Biochemist: The target is a DUF5133 domain-containing protein from Streptomyces: MLLPDRHLVADLLSRYRAWERLVLADPLDTTTRSRFEDVAYTLCVLMGQRTAREAIVKAEAYLRRIKPVPIFPEGTERVGPGVGDRP

The starting nanobody, numbered sequentially, is: QVQLQESGGGLVQAGGSLRLSCAASGITLSGNMIAWYRQTPGKQRERIAIILLNGKKGYVDSVKGRFTISRDDAKNTMYLQMNSLIPEDTAVYYCNLYLRIGLSREDFWGRGTQVTVSS

Modelled complex:
């Protein structure tokens, strides 16, 4: 099926959120907006969705499916922020 | 208007190689993402290779190391070099252009080319 590399999806979702913040902080910066739009379009393509909002929802669900999301935070936690805790 | 035409398919022995081409007309490849898909009867179409906007390439594990996607924007053509072919690669291969429309996309598909790998 249309299943992109999980590392790529996670990286793009992280970049989407980072660029979104930068656009909100400086809405007149056309370079920042262009980079935001590139990432949004790329996520639409990879997740098979027409709009960025739908693509983000699908990307999050895709990462949760195998990810350990399930988690169980109740039991322990751990550290989250560690980048690269994926294979 | 917009057309994608695949070529280069055919019958090949296991271990052999083929190079597929996808020529676009009515729209330029530059600025849009493009991908190769394949489909066997009774199964869903699978994206197997893609070129991202930054030029990085992605592959599914089953073809990684054996297939190479590339594009030549001057010729408005995308390619798939397929090496070390195995019978499981037998499928109809499609190219797909994701036309960018703002934050959205619209898909254009080629008609497909058959690749048959005999054991």
């Amino acid at each position: 099926m249309l299943l992109p590399d999980r590392h790529l999806v996670a990286d793009l979702l992280s970049r989407y959120r980072a660029w979104e913040r930068l656009v909100l902080a400086d809405p007149l910066d056309t370079t920042t907006r262009s980079r935001f739009e590139d990432v949004a379009y790329t996520l639409c393509v990879l997740m098979g969705q027409r709009t960025a909002r739908e693509a983000i929802v699908k990307a999050e669900a895709y990462l949760r499916r195998i990810k350990p999301v399930p988690i169980f935070p109740e039991g322990t936690e751990r550290v989250g922020p560690g980048v690269g805790d994926r294979p | 208007q917009v057309q994608l035409q695949e070529s280069g398919g055919g019958l090949v022995q296991a271990g052999g190689s083929l190079r597929l081409s996808c020529a676009a007309s009515g729209i330029t490849l530059s600025g849009n993402m493009i991908a190769w898909y394949r489909q066997t009867p009774g199964k869903q179409r699978e994206r197997i290779a893609i070129i991202l906007l930054n030029g990085k390439k992605g592959y599914v594990d089953s073809v990684k190391g054996r297939f190479t996607i590339s594009r030549d924007d001057a010729k408005n053509t995308m390619y798939l070099q397929m090496n070390s072919l195995i019978p499981e690669d037998t499928a109809v291969y499609y190219c797909n252009l994701y036309l960018r429309i703002g934050l959205s996309r619209e898909d254009f598909w080629g008609r497909g080319t058959q690749v048959t790998v005999s054991s």

Structural biologist: All the structures and outcomes here are computed predictions, untested by experiment.

Biochemist: True or false: tryptophan in place of the binder's Met33 weakens binding.

Structural biologist: True, it is predicted to become far weaker. Met33, in CDR1, rests against the target's Tyr41, Thr42 and Val45, with a backbone hydrogen bond to Tyr41. The mutant has no reliable pose, perhaps because a rigid indole cannot fit where flexible methionine does. The starting design remains our reference.

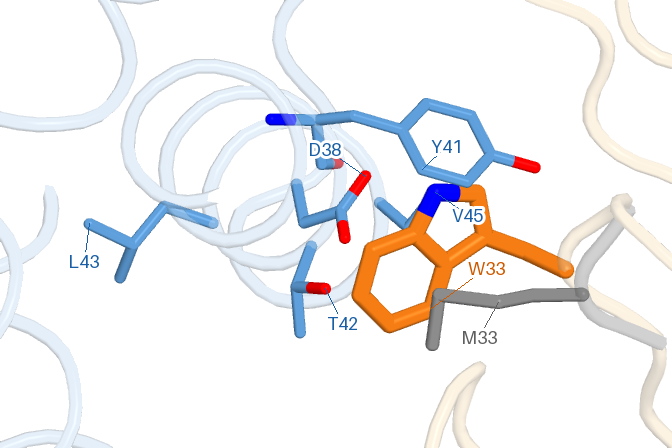
Tryptophan in place of Met33, overlaid on the earlier pose near target Tyr41, Thr42 and Val45, with the old side chain gray, the new orange and target residues blue. Each close-up shows one of several predicted models, with close polar atoms joined by dashes; the discussion ignores those that don't recur across predictions.

Biochemist: Is the mutant with glutamate in place of Lys56 and phenylalanine in place of Leu103 worth pursuing?

Structural biologist: Yes, it is predicted to bind better, and becomes the reference. In CDR3, Leu103 lies against target Glu37, whereas phenylalanine also reaches Phe36 and Ala40 as the pose shifts. Position 56, in CDR2, makes no lasting contact either way. The ring's broader nonpolar surface is the likelier cause, though the mutations come together.

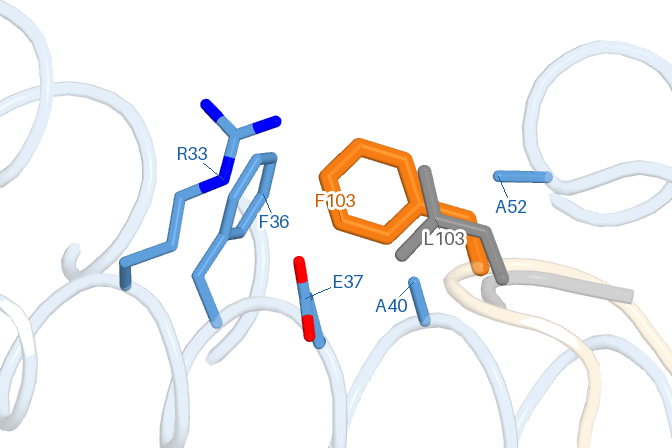
Phenylalanine in place of Leu103, with target Phe36, Glu37 and Ala40.

Biochemist: What would you expect valine in place of the binder's Tyr98 to do to binding?

Structural biologist: Probably weaken it greatly. Tyr98, in CDR3, nestles against target Tyr41 and Val45 and forms a backbone hydrogen bond to Tyr41. Valine yields no convincing pose, and may be too short to cover that patch.

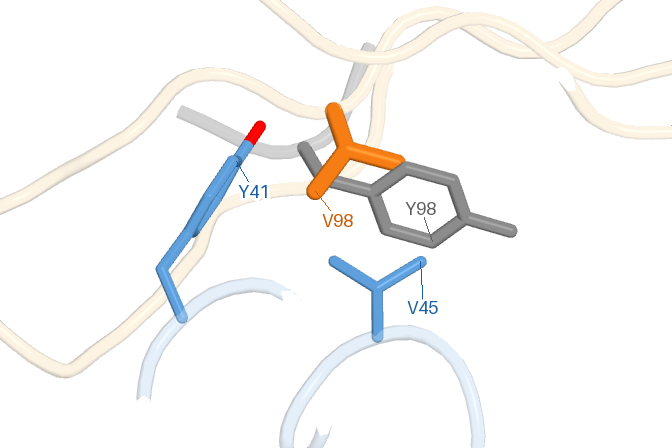
Valine in place of Tyr98, with target Tyr41 and Val45.

Biochemist: Does arginine in place of the binder's Gly102 favour binding or disfavour it?

Structural biologist: Disfavours it, in the model. This CDR3 glycine only grazes target Glu37 and Tyr41. Arginine forms a salt bridge with Glu37, and in the shifted pose the binder's Phe103 gains a backbone hydrogen bond with target Ala52. But the new charge also approaches target Arg33, and repulsion may outweigh those gains.

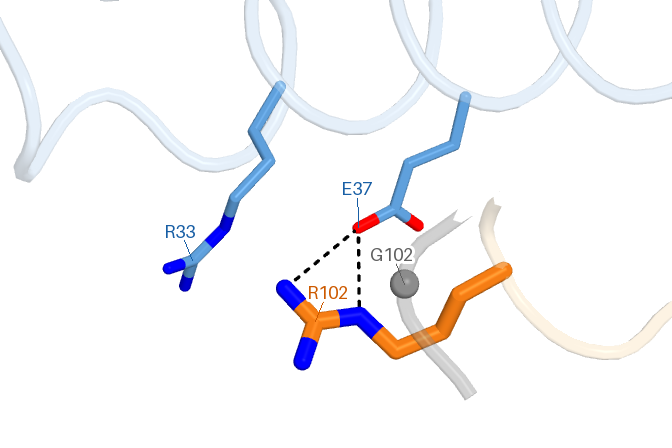
Arginine in place of Gly102, with target Arg33 and Glu37.

Biochemist: Is the mutant with tyrosine in place of Arg105 a stronger binder?

Structural biologist: Yes, it is predicted to be far stronger, and is our new reference. Arg105, in CDR3, lies along target Tyr41, Cys44, Val45 and Gly48, hydrogen-bonding to the backbone of Cys44, Gly48 and Gln49. Tyrosine gives up those bonds but still covers Tyr41, Cys44 and Val45, adding packing and a backbone hydrogen bond with target Arg50. The binder's Phe103 and Ser104 gain hydrogen bonds to the target's backbone, and its Leu52 meets target Leu8. A neutral ring plausibly suits this largely nonpolar patch better than a positive charge beside Arg50.

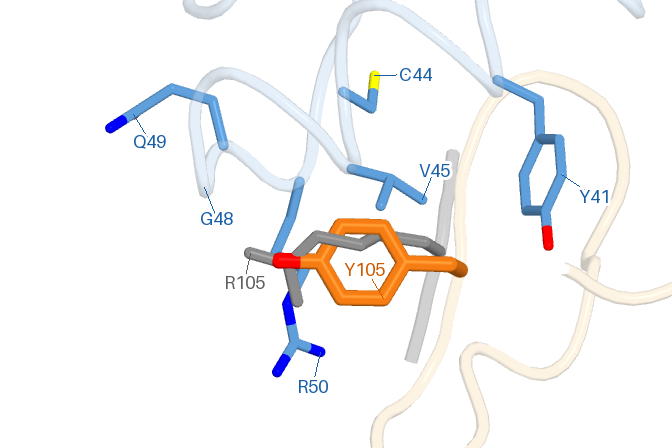
Tyrosine in place of Arg105, with target Tyr41, Cys44, Val45 and Arg50.

Biochemist: True or false: serine in place of Met33, with glutamine in place of Glu106, makes the nanobody a weaker binder.

Structural biologist: True, the prediction is far weaker binding, with no dependable pose. Serine is too small to reproduce methionine's packing on target Tyr41, Thr42 and Val45, and glutamine lacks the charge for the salt bridge between CDR3's Glu106 and target Arg50. This mutant alone cannot separate the two effects.

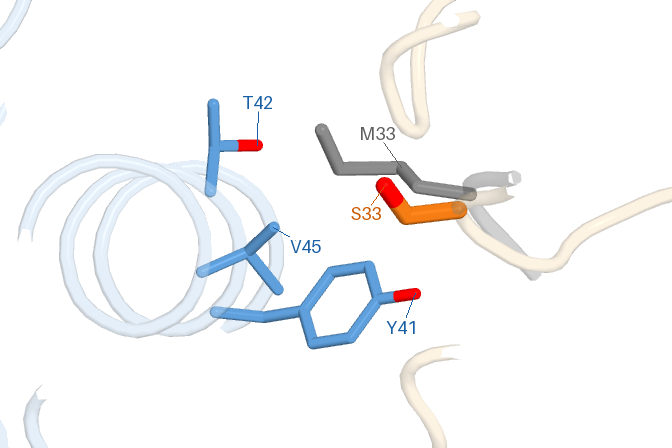
Serine in place of Met33, overlaid on the earlier pose near target Tyr41, Thr42 and Val45.

Biochemist: Is asparagine in place of the binder's Gly58 worth pursuing?

Structural biologist: Not for binding, which is predicted to stay about the same. Gly58, in CDR2, has no regular contact, and asparagine merely brushes target Leu8, presumably too lightly to matter. The reference keeps glycine.

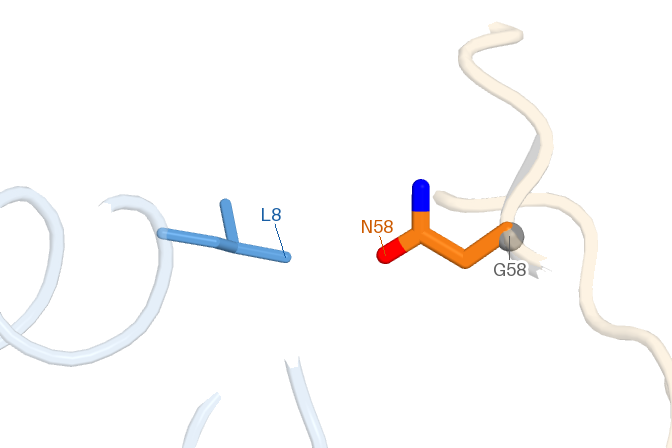
Asparagine in place of Gly58 near target Leu8, with the old binder overlaid on the new pose.

Biochemist: What should isoleucine in place of Tyr59 and glutamine in place of Tyr105 do to binding?

Structural biologist: Probably weaken it. Either residue at CDR2 position 59 only skims target Leu2. Gln105 still lies against target Tyr41, Cys44 and Val45 and hydrogen-bonds to the backbone of Gln49 and Arg50, but no longer packs against Arg50. The binder gains contacts with target Met1 and Leu2, while losing the Leu8 contact and hydrogen bonds to Glu37 and Tyr41. I suspect the missing ring at 105, though it isn't isolated here.

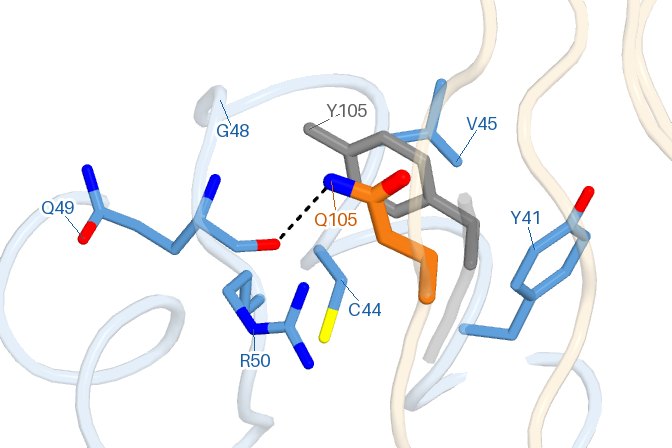
Glutamine in place of Tyr105, with target Tyr41, Cys44, Val45, Gln49 and Arg50.

Biochemist: Do aspartate in place of Asn54 and glutamine in place of Glu106 favour binding or disfavour it?

Structural biologist: Neither, the model suggests, so the reference stands. Position 54, in CDR2, stays clear of the target. Gln106 trades the salt bridge with target Arg50 for a glancing contact, the pose shifts, and the binder's Leu52 leaves target Leu8. That bridge seems dispensable, which points to Ser33 as the trouble in the earlier pair.

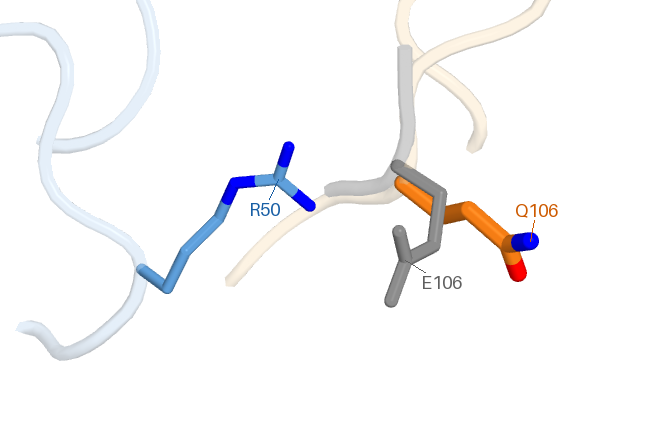
Glutamine in place of Glu106, with target Arg50.

Biochemist: Is the mutant with glutamine in place of Leu99 and isoleucine in place of Phe103 a stronger binder?

Structural biologist: No, it is expected to bind about as well, and isn't carried forward. Position 99, in CDR3, has no persistent contact either way. Ile103 loses target Phe36 but keeps Glu37, Ala40 and the backbone hydrogen bond with Tyr41. In this pairing, at least, a ring at 103 is not essential.

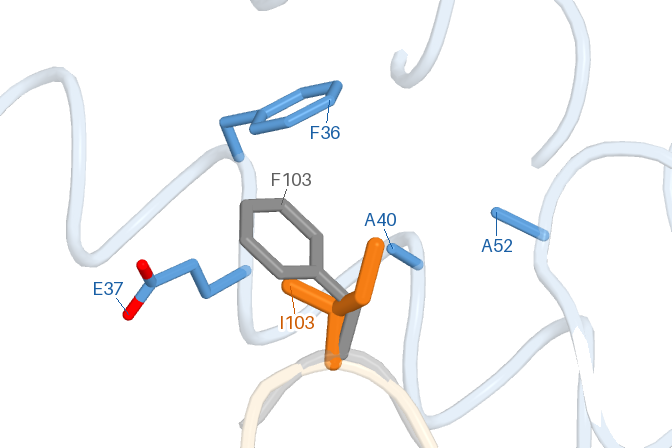
Isoleucine in place of Phe103, with target Phe36, Glu37 and Ala40.

Biochemist: True or false: isoleucine in place of Tyr98, with leucine in place of Phe103, weakens the binder's hold.

Structural biologist: True, predicted binding is weaker. Ile98 keeps tyrosine's contacts with target Tyr41 and Val45. Leu103 still touches Phe36, Glu37 and Ala40, but loses the backbone hydrogen bond with Tyr41. The smaller side chains may fill these sites less fully, and either could be responsible.

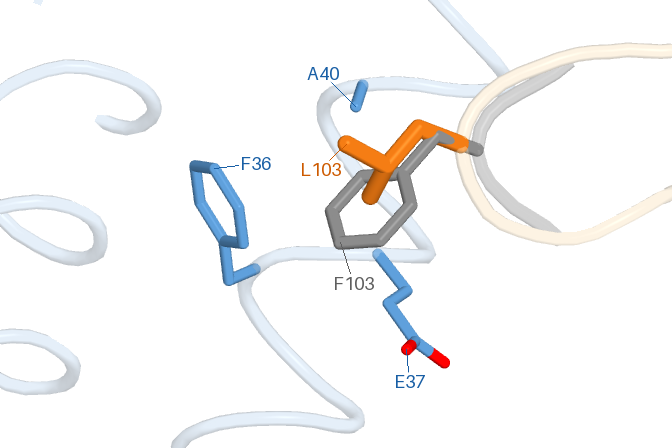
Leucine in place of Phe103, with target Phe36, Glu37 and Ala40.

Biochemist: Is the mutant with tyrosine in place of Leu52 and arginine in place of Tyr105 worth pursuing?

Structural biologist: No, it is predicted to bind far worse, and no credible pose emerges. Restoring Arg105 removes the ring that lies against target Tyr41, Cys44, Val45 and Arg50, undoing a large gain. Tyrosine may also crowd the spot where CDR2's Leu52 meets target Leu8, but its share is unknown.

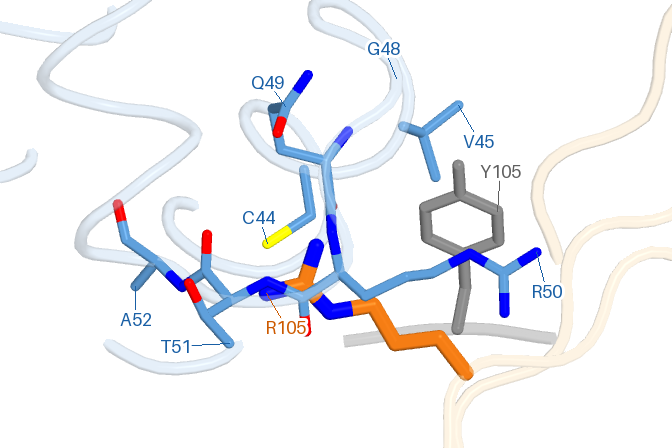
Arginine in place of Tyr105, overlaid on the earlier pose near target Cys44, Val45 and Arg50.

Biochemist: What do you expect from methionine in place of Leu53 and proline in place of Gly102?

Structural biologist: Probably stronger binding, so both enter the reference. Met53, in CDR2, sits against target Asp38 and Tyr41 just as leucine does. Pro102 only grazes Glu37. The binder's Arg100 loses its hydrogen bond to Glu37 and its packing against Asp38, and Phe103 loses its bond with Tyr41, so contacts don't explain the gain. Proline might stiffen CDR3 in a useful shape.

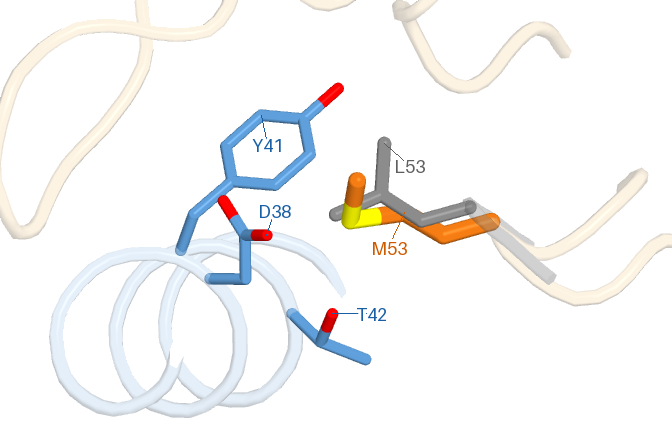
Methionine in place of Leu53, with target Asp38, Tyr41 and Thr42.

Biochemist: Does serine in place of the binder's Met33, on its own, favour binding or disfavour it?

Structural biologist: Strongly disfavours it, according to the prediction, leaving no trustworthy pose. Since both serine and tryptophan fail here, the surface formed by target Tyr41, Thr42 and Val45 seems to need a nonpolar side chain of about methionine's size.

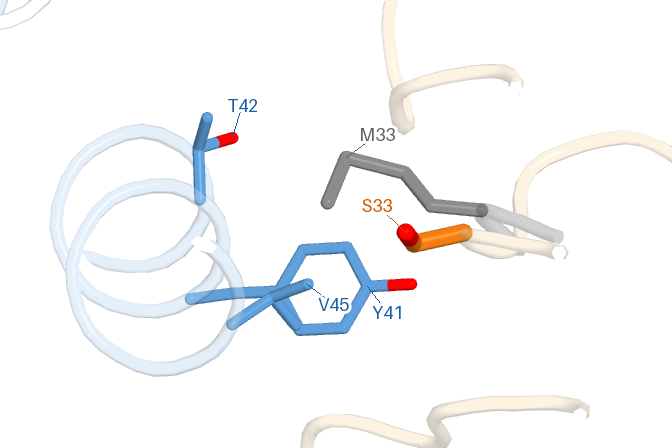
Serine in place of Met33, overlaid on the earlier pose beside target Tyr41, Thr42 and Val45.

Biochemist: Is the mutant with only leucine in place of Phe103 a stronger binder?

Structural biologist: No, it is modelled as weaker. Leucine touches the same target residues, Phe36, Glu37 and Ala40, although the binder's framework Arg47 loses contact with target Leu2. This isolates a preference for phenylalanine over leucine. Given isoleucine's earlier showing, the reason may be shape more than aromaticity.

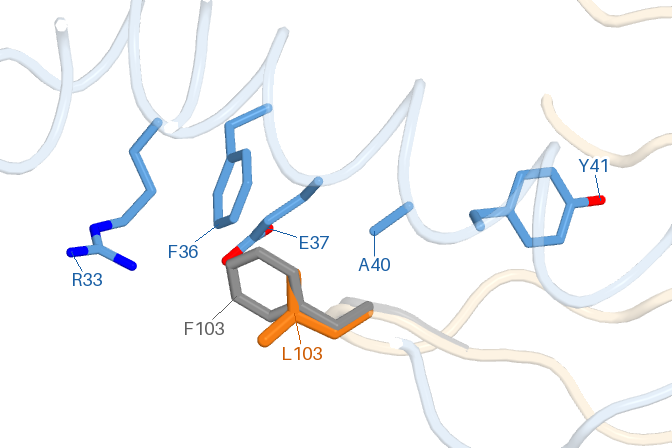
Leucine in place of Phe103, with target Arg33, Phe36, Glu37, Ala40 and Tyr41.

Biochemist: True or false: leucine in place of Met53, with asparagine in place of Gly58, weakens the nanobody's binding.

Structural biologist: False; predicted binding barely shifts, and the reference stays. Leu53 keeps the contacts with target Asp38 and Tyr41, while Asn58 just brushes target Asp5. As Asn58 alone made little difference earlier, this suggests that Pro102, more than Met53, accounts for their joint gain.

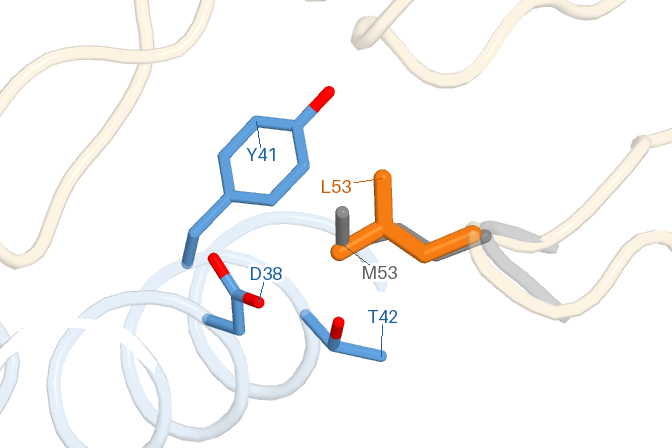
Leucine in place of Met53, with target Asp38, Tyr41 and Thr42.

Biochemist: Which design is best overall?

Structural biologist: The one carrying Met53, Glu56, Pro102, Phe103 and Tyr105. It has a confidently modelled interface and is predicted to bind far better than the starting nanobody: QVQLQESGGGLVQAGGSLRLSCAASGITLSGNMIAWYRQTPGKQRERIAIILMNGEKGYVDSVKGRFTISRDDAKNTMYLQMNSLIPEDTAVYYCNLYLRIPFSYEDFWGRGTQVTVSS

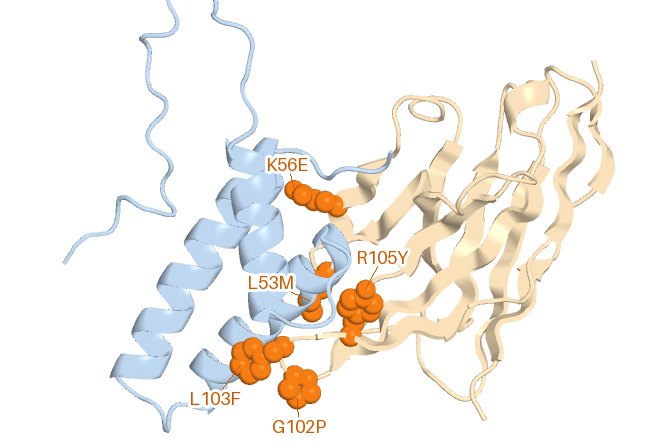
The final complex, with the target pale blue, the binder pale orange and side chains that differ from the start as orange spheres.

Biochemist: What does this target want from a binder?

Structural biologist: The predictions favour nonpolar side chains fitted around the target's Tyr41 and Val45: methionine at binder position 33 and tyrosines at 98 and 105, the last also reaching target Arg50. They favour phenylalanine at 103 against target Phe36, Glu37 and Ala40, with isoleucine a possible alternative, and probably proline at 102. Leucine or methionine serves at 53.

Around that core, the binder's Arg100 and Asp107 form salt bridges with target Asp38 and Arg50, and its Arg47 and Ser104 hydrogen-bond to the target's backbone, though none of those four is varied here. Binder positions 54, 58, 99 and 106 appear tolerant. The predictions argue against a much larger or smaller residue at 33, valine at 98, leucine at 103, and arginine at 102 or 105, where it would sit near the target's own arginines.